Interviewer: The starting design is an 88-residue minibinder against a DUF3467 domain-containing protein from Chloroflexota.

Target: MAEQKQIKLNLPPDLNPIFSNMIRVGHTPAEFVLDFFKLLPSMETINVDTRIILTPLGAKMLLRVLSENIQRYETAFGEIRMPSPPHTLADDLFNLGGQPPTDGK

Starting binder: SEEEEYVVLVWELIYAMQDLDEKALLAVFDEFMEKFGDEYSEEEKERKKKKLLEALEEYKEEKKKEEKGGGMNSNYEAVDAIIDLLLN

Here is the predicted structure of the unmutated complex.
Amino acid sequence: MAEQKQIKLNLPPDLNPIFSNMIRVGHTPAEFVLDFFKLLPSMETINVDTRIILTPLGAKMLLRVLSENIQRYETAFGEIRMPSPPHTLADDLFNLGGQPPTDGK
Amino acid sequence: SEEEEYVVLVWELIYAMQDLDEKALLAVFDEFMEKFGDEYSEEEKERKKKKLLEALEEYKEEKKKEEKGGGMNSNYEAVDAIIDLLLN
């Protein structure tokens, strides 16, 4: 109160972070749905741990912010190695004319 | 780590399905079963391989029906198909 009055983003001390190693994304015309969950080798069931709903604009802004932060991370700590399927057999099959490139996103 | 390797191979299955790349999908599946499929009999592995190829064909057909721009469910359907394969 002695300072200026302003609204701040608050991090409650009891906020529990959620670890996730798997993501599922879908959308309708009105919204994007991001489901976060965990996959471990011995699981008998898999439950979505949290679901985030974004507007299409919100999803687009998230993509931009995340992309920028990944670039900064890689500049500081080295390239993040993306998993990818083997490509050599697919190249042989299509003579390079109609094969889409491997694109994880 | 073993957990990291498991998740990486699952993502490789998902990406191969999204790319409609049957050869890559089968190669990754074989590696996955070699490393993590000890609990499955050979009959179960063959059943899962058959289901995987059926899921790929279903994914291809859905993608054709949904205009290229109609890929509204990004990796949604591929993730569901792979997760279903792993659990069932």
């Amino acid at each position: 109160m002695a300072e200026q009055k302003q609204i701040k983003l608050n991090l409650p001390p009891d906020l529990n972070p959620i670890f996730s190693n798997m993501i599922r994304v879908g959308h309708t015309p009105a919204e994007f749905v991001l489901d976060f969950f965990k996959l471990l080798p011995s699981m008998e069931t898999i439950n979505v741990d949290t679901r985030i709903i974004l507007t299409p604009l919100g999803a687009k802004m998230l993509l931009r912010v995340l992309s920028e932060n990944i670039q900064r991370y890689e500049t500081a700590f080295g390239e993040i190695r993306m998993p990818s399927p083997p490509h050599t057999l697919a190249d042989d099959l299509f003579n390079l004319g109609g094969q889409p490139p491997t694109d994880g996103k | 780590s073993e957990e990291e390797e498991y998740v990486v191979l699952v993502w490789e299955l998902i990406y191969a399905m999204q790319d409609l790349d049957e050869k890559a999908l089968l190669a990754v599946f074989d590696e996955f079963m070699e490393k993590f499929g000890d609990e499955y009999s050979e009959e179960e592995k063959e059943r899962k391989k058959k289901k995987l190829l059926e899921a790929l064909e279903e994914y291809k057909e859905e993608k054709k029906k949904e205009e290229k721009g109609g890929g509204m469910n990004s990796n949604y359907e591929a993730v569901d198909a792979i997760i279903d394969l792993l659990l069932n």

How does it sit?

Designer: Binder helix 1 lies against target N21, M22 and the L39 to P41 loop, and with helix 2 reaches the target's proline-rich loop around P83 and P85. Binder helix 4 covers the target strand from R24 to G26, and the loop before that helix meets target H27. These structures and all the binding effects, however believable, are computed rather than measured.

Interviewer: What does D80Y do in binder helix 4?

Designer: The candidate is predicted to bind worse. Binder D80 forms a salt bridge with target R24, which neutral tyrosine cannot make. Losing that charge pair is the likely cause, though the new binding arrangement is uncertain. The starting design remains the parent, the best so far.

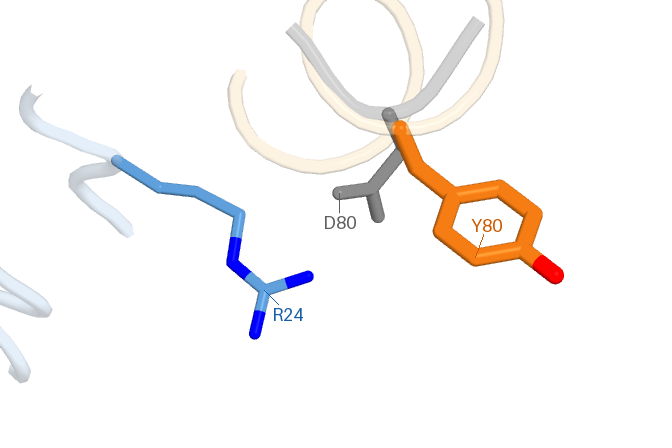
Binder D80Y beside target R24, with the old side chain gray, the new one orange and target residues blue. Only one of the repeated predictions is pictured each time, with dashes for its possible hydrogen bonds; the text goes by what most predictions agree on, which may be fewer bonds.

Interviewer: And V10M in helix 1 with V28F in helix 2?

Designer: Predicted affinity falls sharply. In the parent, V10 rests on target M22 and L39, while V28 grazes target P85 and P86. Both replacements are larger and may crowd their surroundings, but there is no dependable pose, and neither can be blamed alone.

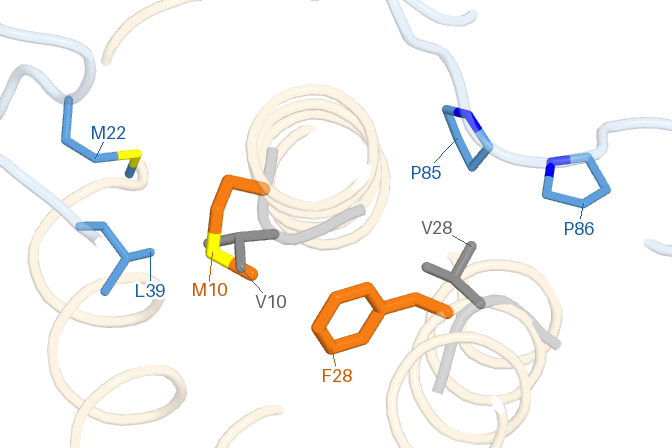
V10M and V28F laid onto the parent's pose, with target M22, L39, P85 and P86.

Interviewer: How does V7Q fare in helix 1?

Designer: It lowers predicted affinity. Binder V7 sits against target N21. Glutamine could in principle hydrogen-bond to asparagine, but this candidate cannot be placed reliably. A compact nonpolar side chain may fit here better than a flexible polar one.

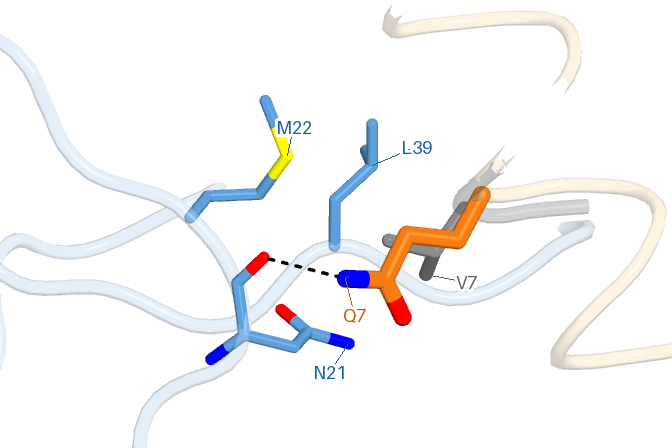
V7Q with target N21, M22 and L39.

Interviewer: What about Y6F in helix 1, with G71F and M72G in the loop?

Designer: Predicted binding is about the same, so the parent stays. Binder F6 keeps tyrosine's contacts with target L39, L40 and P41, suggesting that the ring does the packing. Binder F71 reaches target P29, while G72 gives up most of methionine's contact with target H27. That gain and loss may cancel.

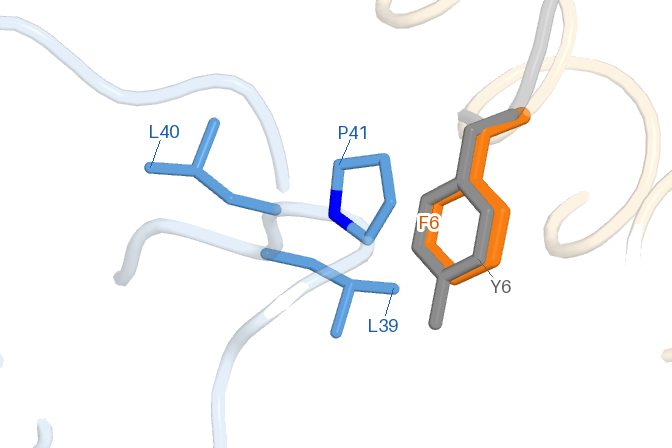
Y6F with target L39, L40 and P41.

Interviewer: Suppose W11Y in helix 1 comes with N73Y in the loop and I83N in helix 4.

Designer: That combination is predicted to bind worse. The parent's W11 hydrogen-bonds to the backbone of target N21 and leans on M22, its N73 skims target V25 to H27, and its I83 meets target L39 and I46. A smaller ring at 11 or a polar group at 83 could weaken hydrophobic packing, but the new contacts are too uncertain to tell.

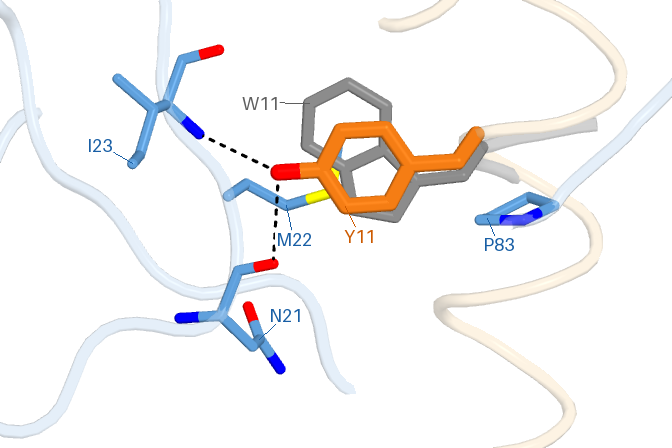
W11Y with target N21, M22, I23 and P83.

Interviewer: What follows from V7I and I14L, both in helix 1?

Designer: Predicted affinity hardly moves, and neither is kept. Binder I7 retains target N21 and adds L39, while L14, like isoleucine, only brushes target M22. Meanwhile binder V10 and I83 lose target L39, and I83 picks up target F37. The packing seems merely redistributed.

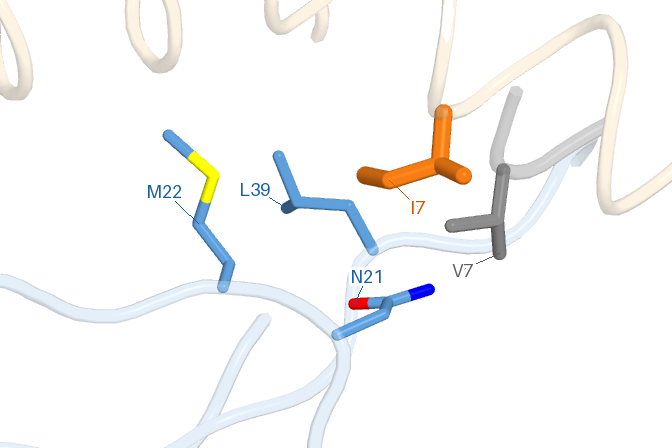
V7I with target N21, M22 and L39.

Interviewer: And shortening two side chains, with E3D in helix 1 and I83V in helix 4?

Designer: The candidate is predicted to bind much like the parent, which stays. Binder D3 still touches target L40. Binder V83 only grazes target F37 and I46, where isoleucine rests firmly on L39 and I46. Some lost packing appears tolerable there, at least in this pairing.

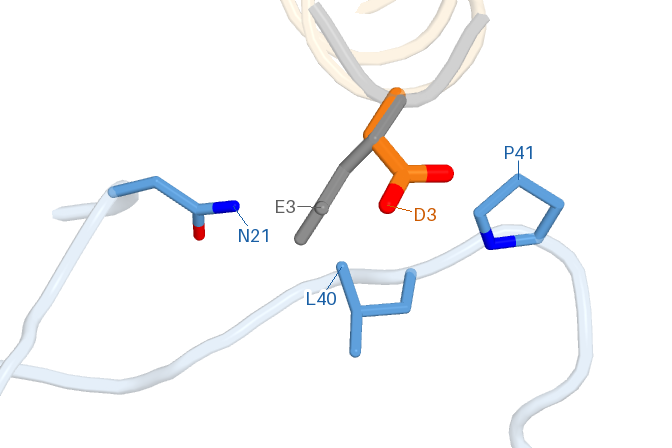
E3D with target N21, L40 and P41.

Interviewer: What if V7I is paired with A16N in helix 1?

Designer: It is predicted to bind far worse. The parent's V7 touches target N21 and its A16 touches target P85, but no trustworthy arrangement emerges for the candidate. Since V7I is tolerated alongside I14L, suspicion falls on asparagine, perhaps too large or polar beside that proline ring.

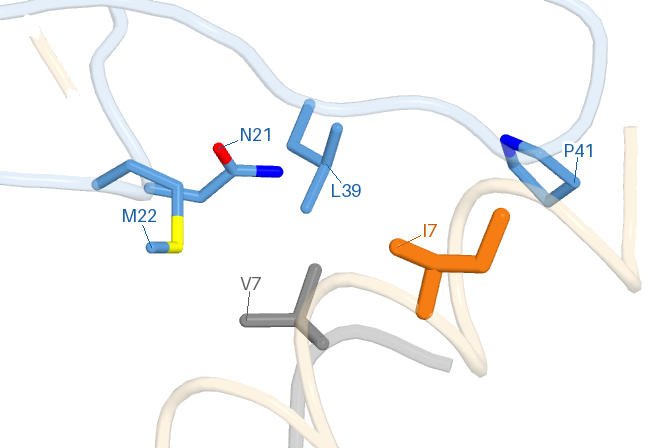
V7I laid onto the parent's pose, with target N21, M22, L39 and P41.

Interviewer: How about Y15F in helix 1, M72G in the loop and Y76F in helix 4?

Designer: Predicted affinity rises, and this becomes the parent. Binder F15 keeps target P83 and adds M82. Binder G72 trades side-chain packing on target H27 for a hydrogen bond between their backbones. Binder F76 keeps target R24 to G26 and adds V33 and D35, while binder V79 gains target F37. Removing hydroxyls may let the rings settle closer, and glycine may let the loop approach the strand. No mutation earns the credit alone, and M72G makes no such bond in its earlier combination.

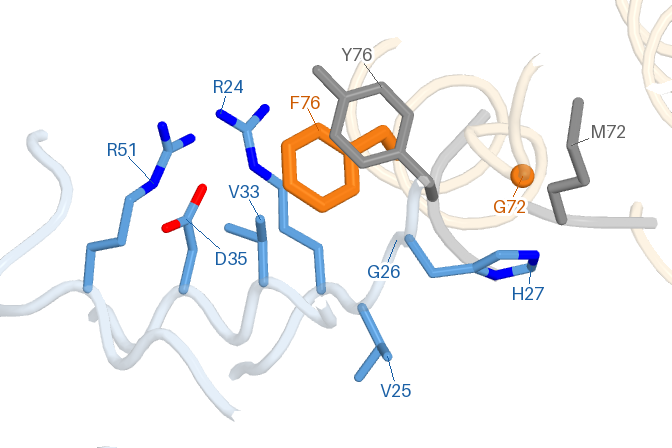
Y76F and M72G with target R24 to H27, V33, D35 and R51.

Interviewer: On that parent, what do E3D and the loop mutation N73W do?

Designer: Together they are predicted to bind far better, and both carry forward. Binder N73 only skims target G26 and H27, whereas tryptophan lies against both and reaches V33. Binder I83 also gains target F37. Binder D3 just keeps target L40, so the indole is the likelier contributor: having no side chain, target G26 may leave room for a broad ring.

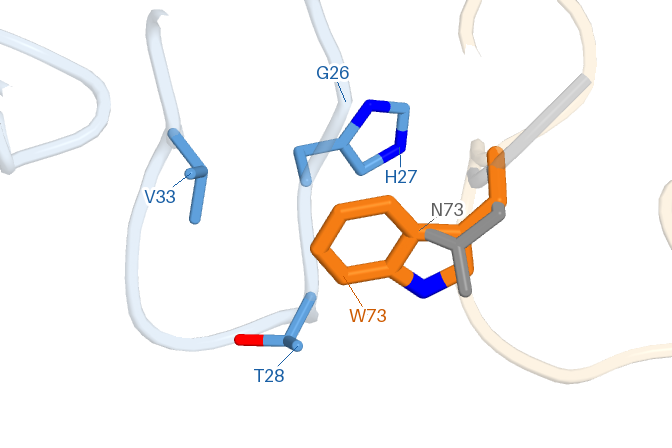
N73W with target G26, H27, T28 and V33.

Interviewer: What happens with A24L in helix 2?

Designer: Predicted affinity falls. Binder A24 nestles against target P85, but leucine finds no lasting target contact, and binder V10 loses target M22. The extra bulk may shift how the helices sit. Alanine stays.

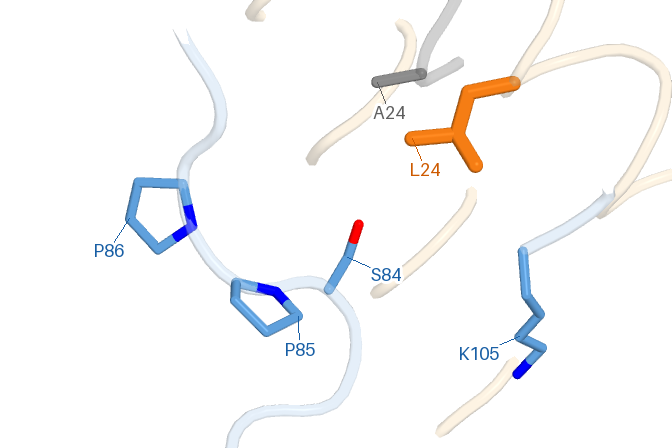
A24L with target S84, P85, P86 and K105.

Interviewer: And three phenylalanines, Y6F, G72F and W73F?

Designer: The result is a large drop in predicted affinity. Binder F6 keeps the same target loop contacts. Binder F72 lies on target G26 and H27, and the backbone bond to H27 passes to binder F73, which lacks tryptophan's packing on target G26 and V33. Binder N75 gains a backbone bond with target V25, but binder D3 loses target L40 and binder F76 loses target D35. The rearranged binder loop is a plausible cause.

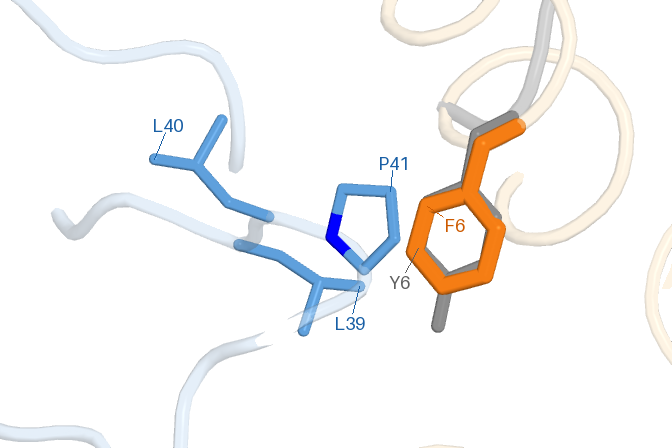
Y6F with target L39, L40 and P41.

Interviewer: What does E12A do in helix 1?

Designer: This candidate is predicted to bind better and becomes the parent. Binder E12 touches target P83 and S84, while alanine scarcely reaches P83, so the contacts do not explain the gain. Possibly it avoids the cost of holding a charge against a largely nonpolar loop.

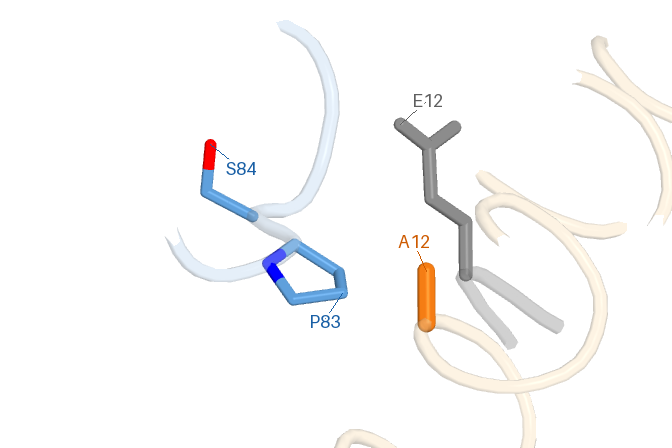
E12A with target P83 and S84.

Interviewer: How do W11Y and F76Y fare with L56F in helix 3?

Designer: They are predicted to bind worse. Binder Y11 keeps target M22 and P83, but loses packing on I23 and moves its hydrogen bond from the N21 backbone to that of I23. Binder position 56 has no stable target contact either way. Binder Y76 adds a hydrogen bond to target D35, yet binder V10, F15 and A27 lose target M82, P86 and M22 contacts between them. Those scattered losses may outweigh the new bond.

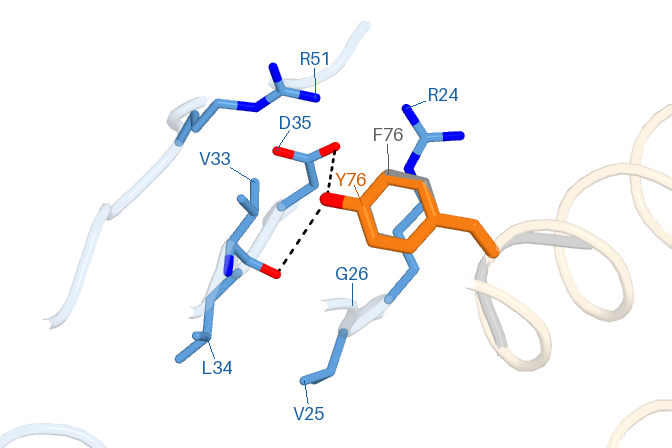
F76Y with target R24 to G26, V33 to D35 and R51.

Interviewer: What if G72M and F76Y restore two starting residues?

Designer: Predicted affinity falls steeply. Binder M72 touches target T28 but gives up the backbone bond to H27, and binder Y76 loses target D35. Binder W73 also loses its packing and hydrogen bond with target H27, although binder N75 gains a bond to that histidine. Glycine may help seat the neighbouring tryptophan, but the pair's effects cannot be separated.

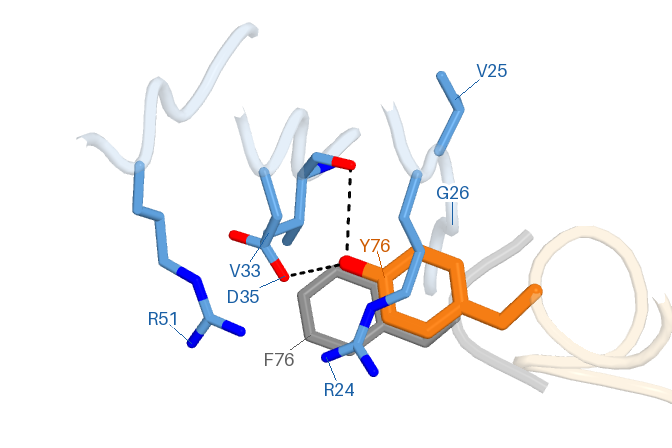
F76Y with target R24 to G26, V33, D35 and R51.

Interviewer: And W73S alone?

Designer: It is predicted to bind far worse. In this parent, W73 covers target G26, H27 and V33 and hydrogen-bonds to the H27 backbone. Serine retains only the G26 contact. This single mutation isolates the position and supports a major role for the indole.

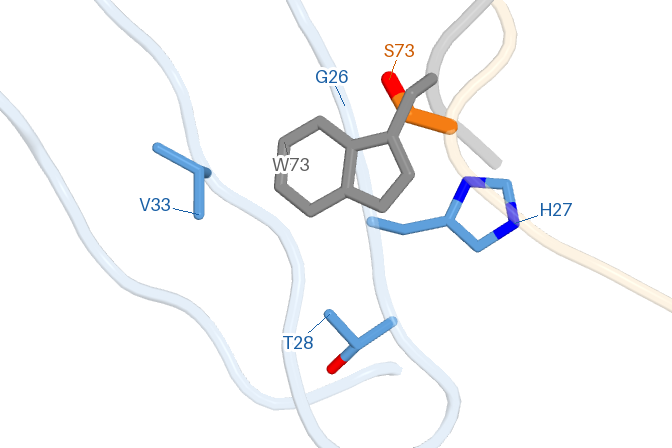
W73S with target G26, H27, T28 and V33.

Interviewer: Which design comes out best overall?

Designer: The parent carrying E3D, E12A, Y15F, M72G, N73W and Y76F, which has a confidently modelled interface and is predicted to bind far better than the start.

Final binder: SEDEEYVVLVWALIFAMQDLDEKALLAVFDEFMEKFGDEYSEEEKERKKKKLLEALEEYKEEKKKEEKGGGGWSNFEAVDAIIDLLLN

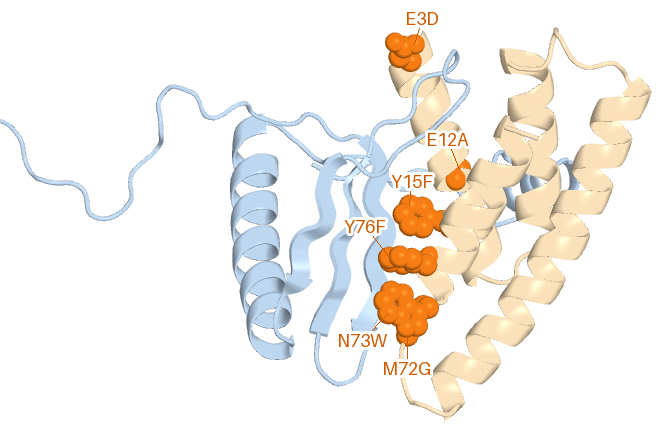
The final complex, with the target pale blue, the binder pale orange and side chains that differ from the start as orange spheres.

Interviewer: So what does this target want from a binder?

Designer: Along the target strand from R24 to H27, the predictions favor tryptophan at binder position 73, a negative charge at 80 facing target R24 and, on evidence from combinations, glycine at 72 and phenylalanine at 76. Around target N21, M22 and L39, they favor keeping the binder's aromatic ring at 6, compact nonpolar residues at 7 and 10, and probably tryptophan at 11. Nonpolar binder residues at 83 and 87 cover target F37 and I46.

Beside the target's proline-rich loop, they favor a binder with phenylalanine at 15 and alanine at 12, 24 and probably 16. They argue against glutamine at 7, glutamate at 12, added bulk at 24 or at 10 and 28 together, and loop changes that remove or unseat binder W73.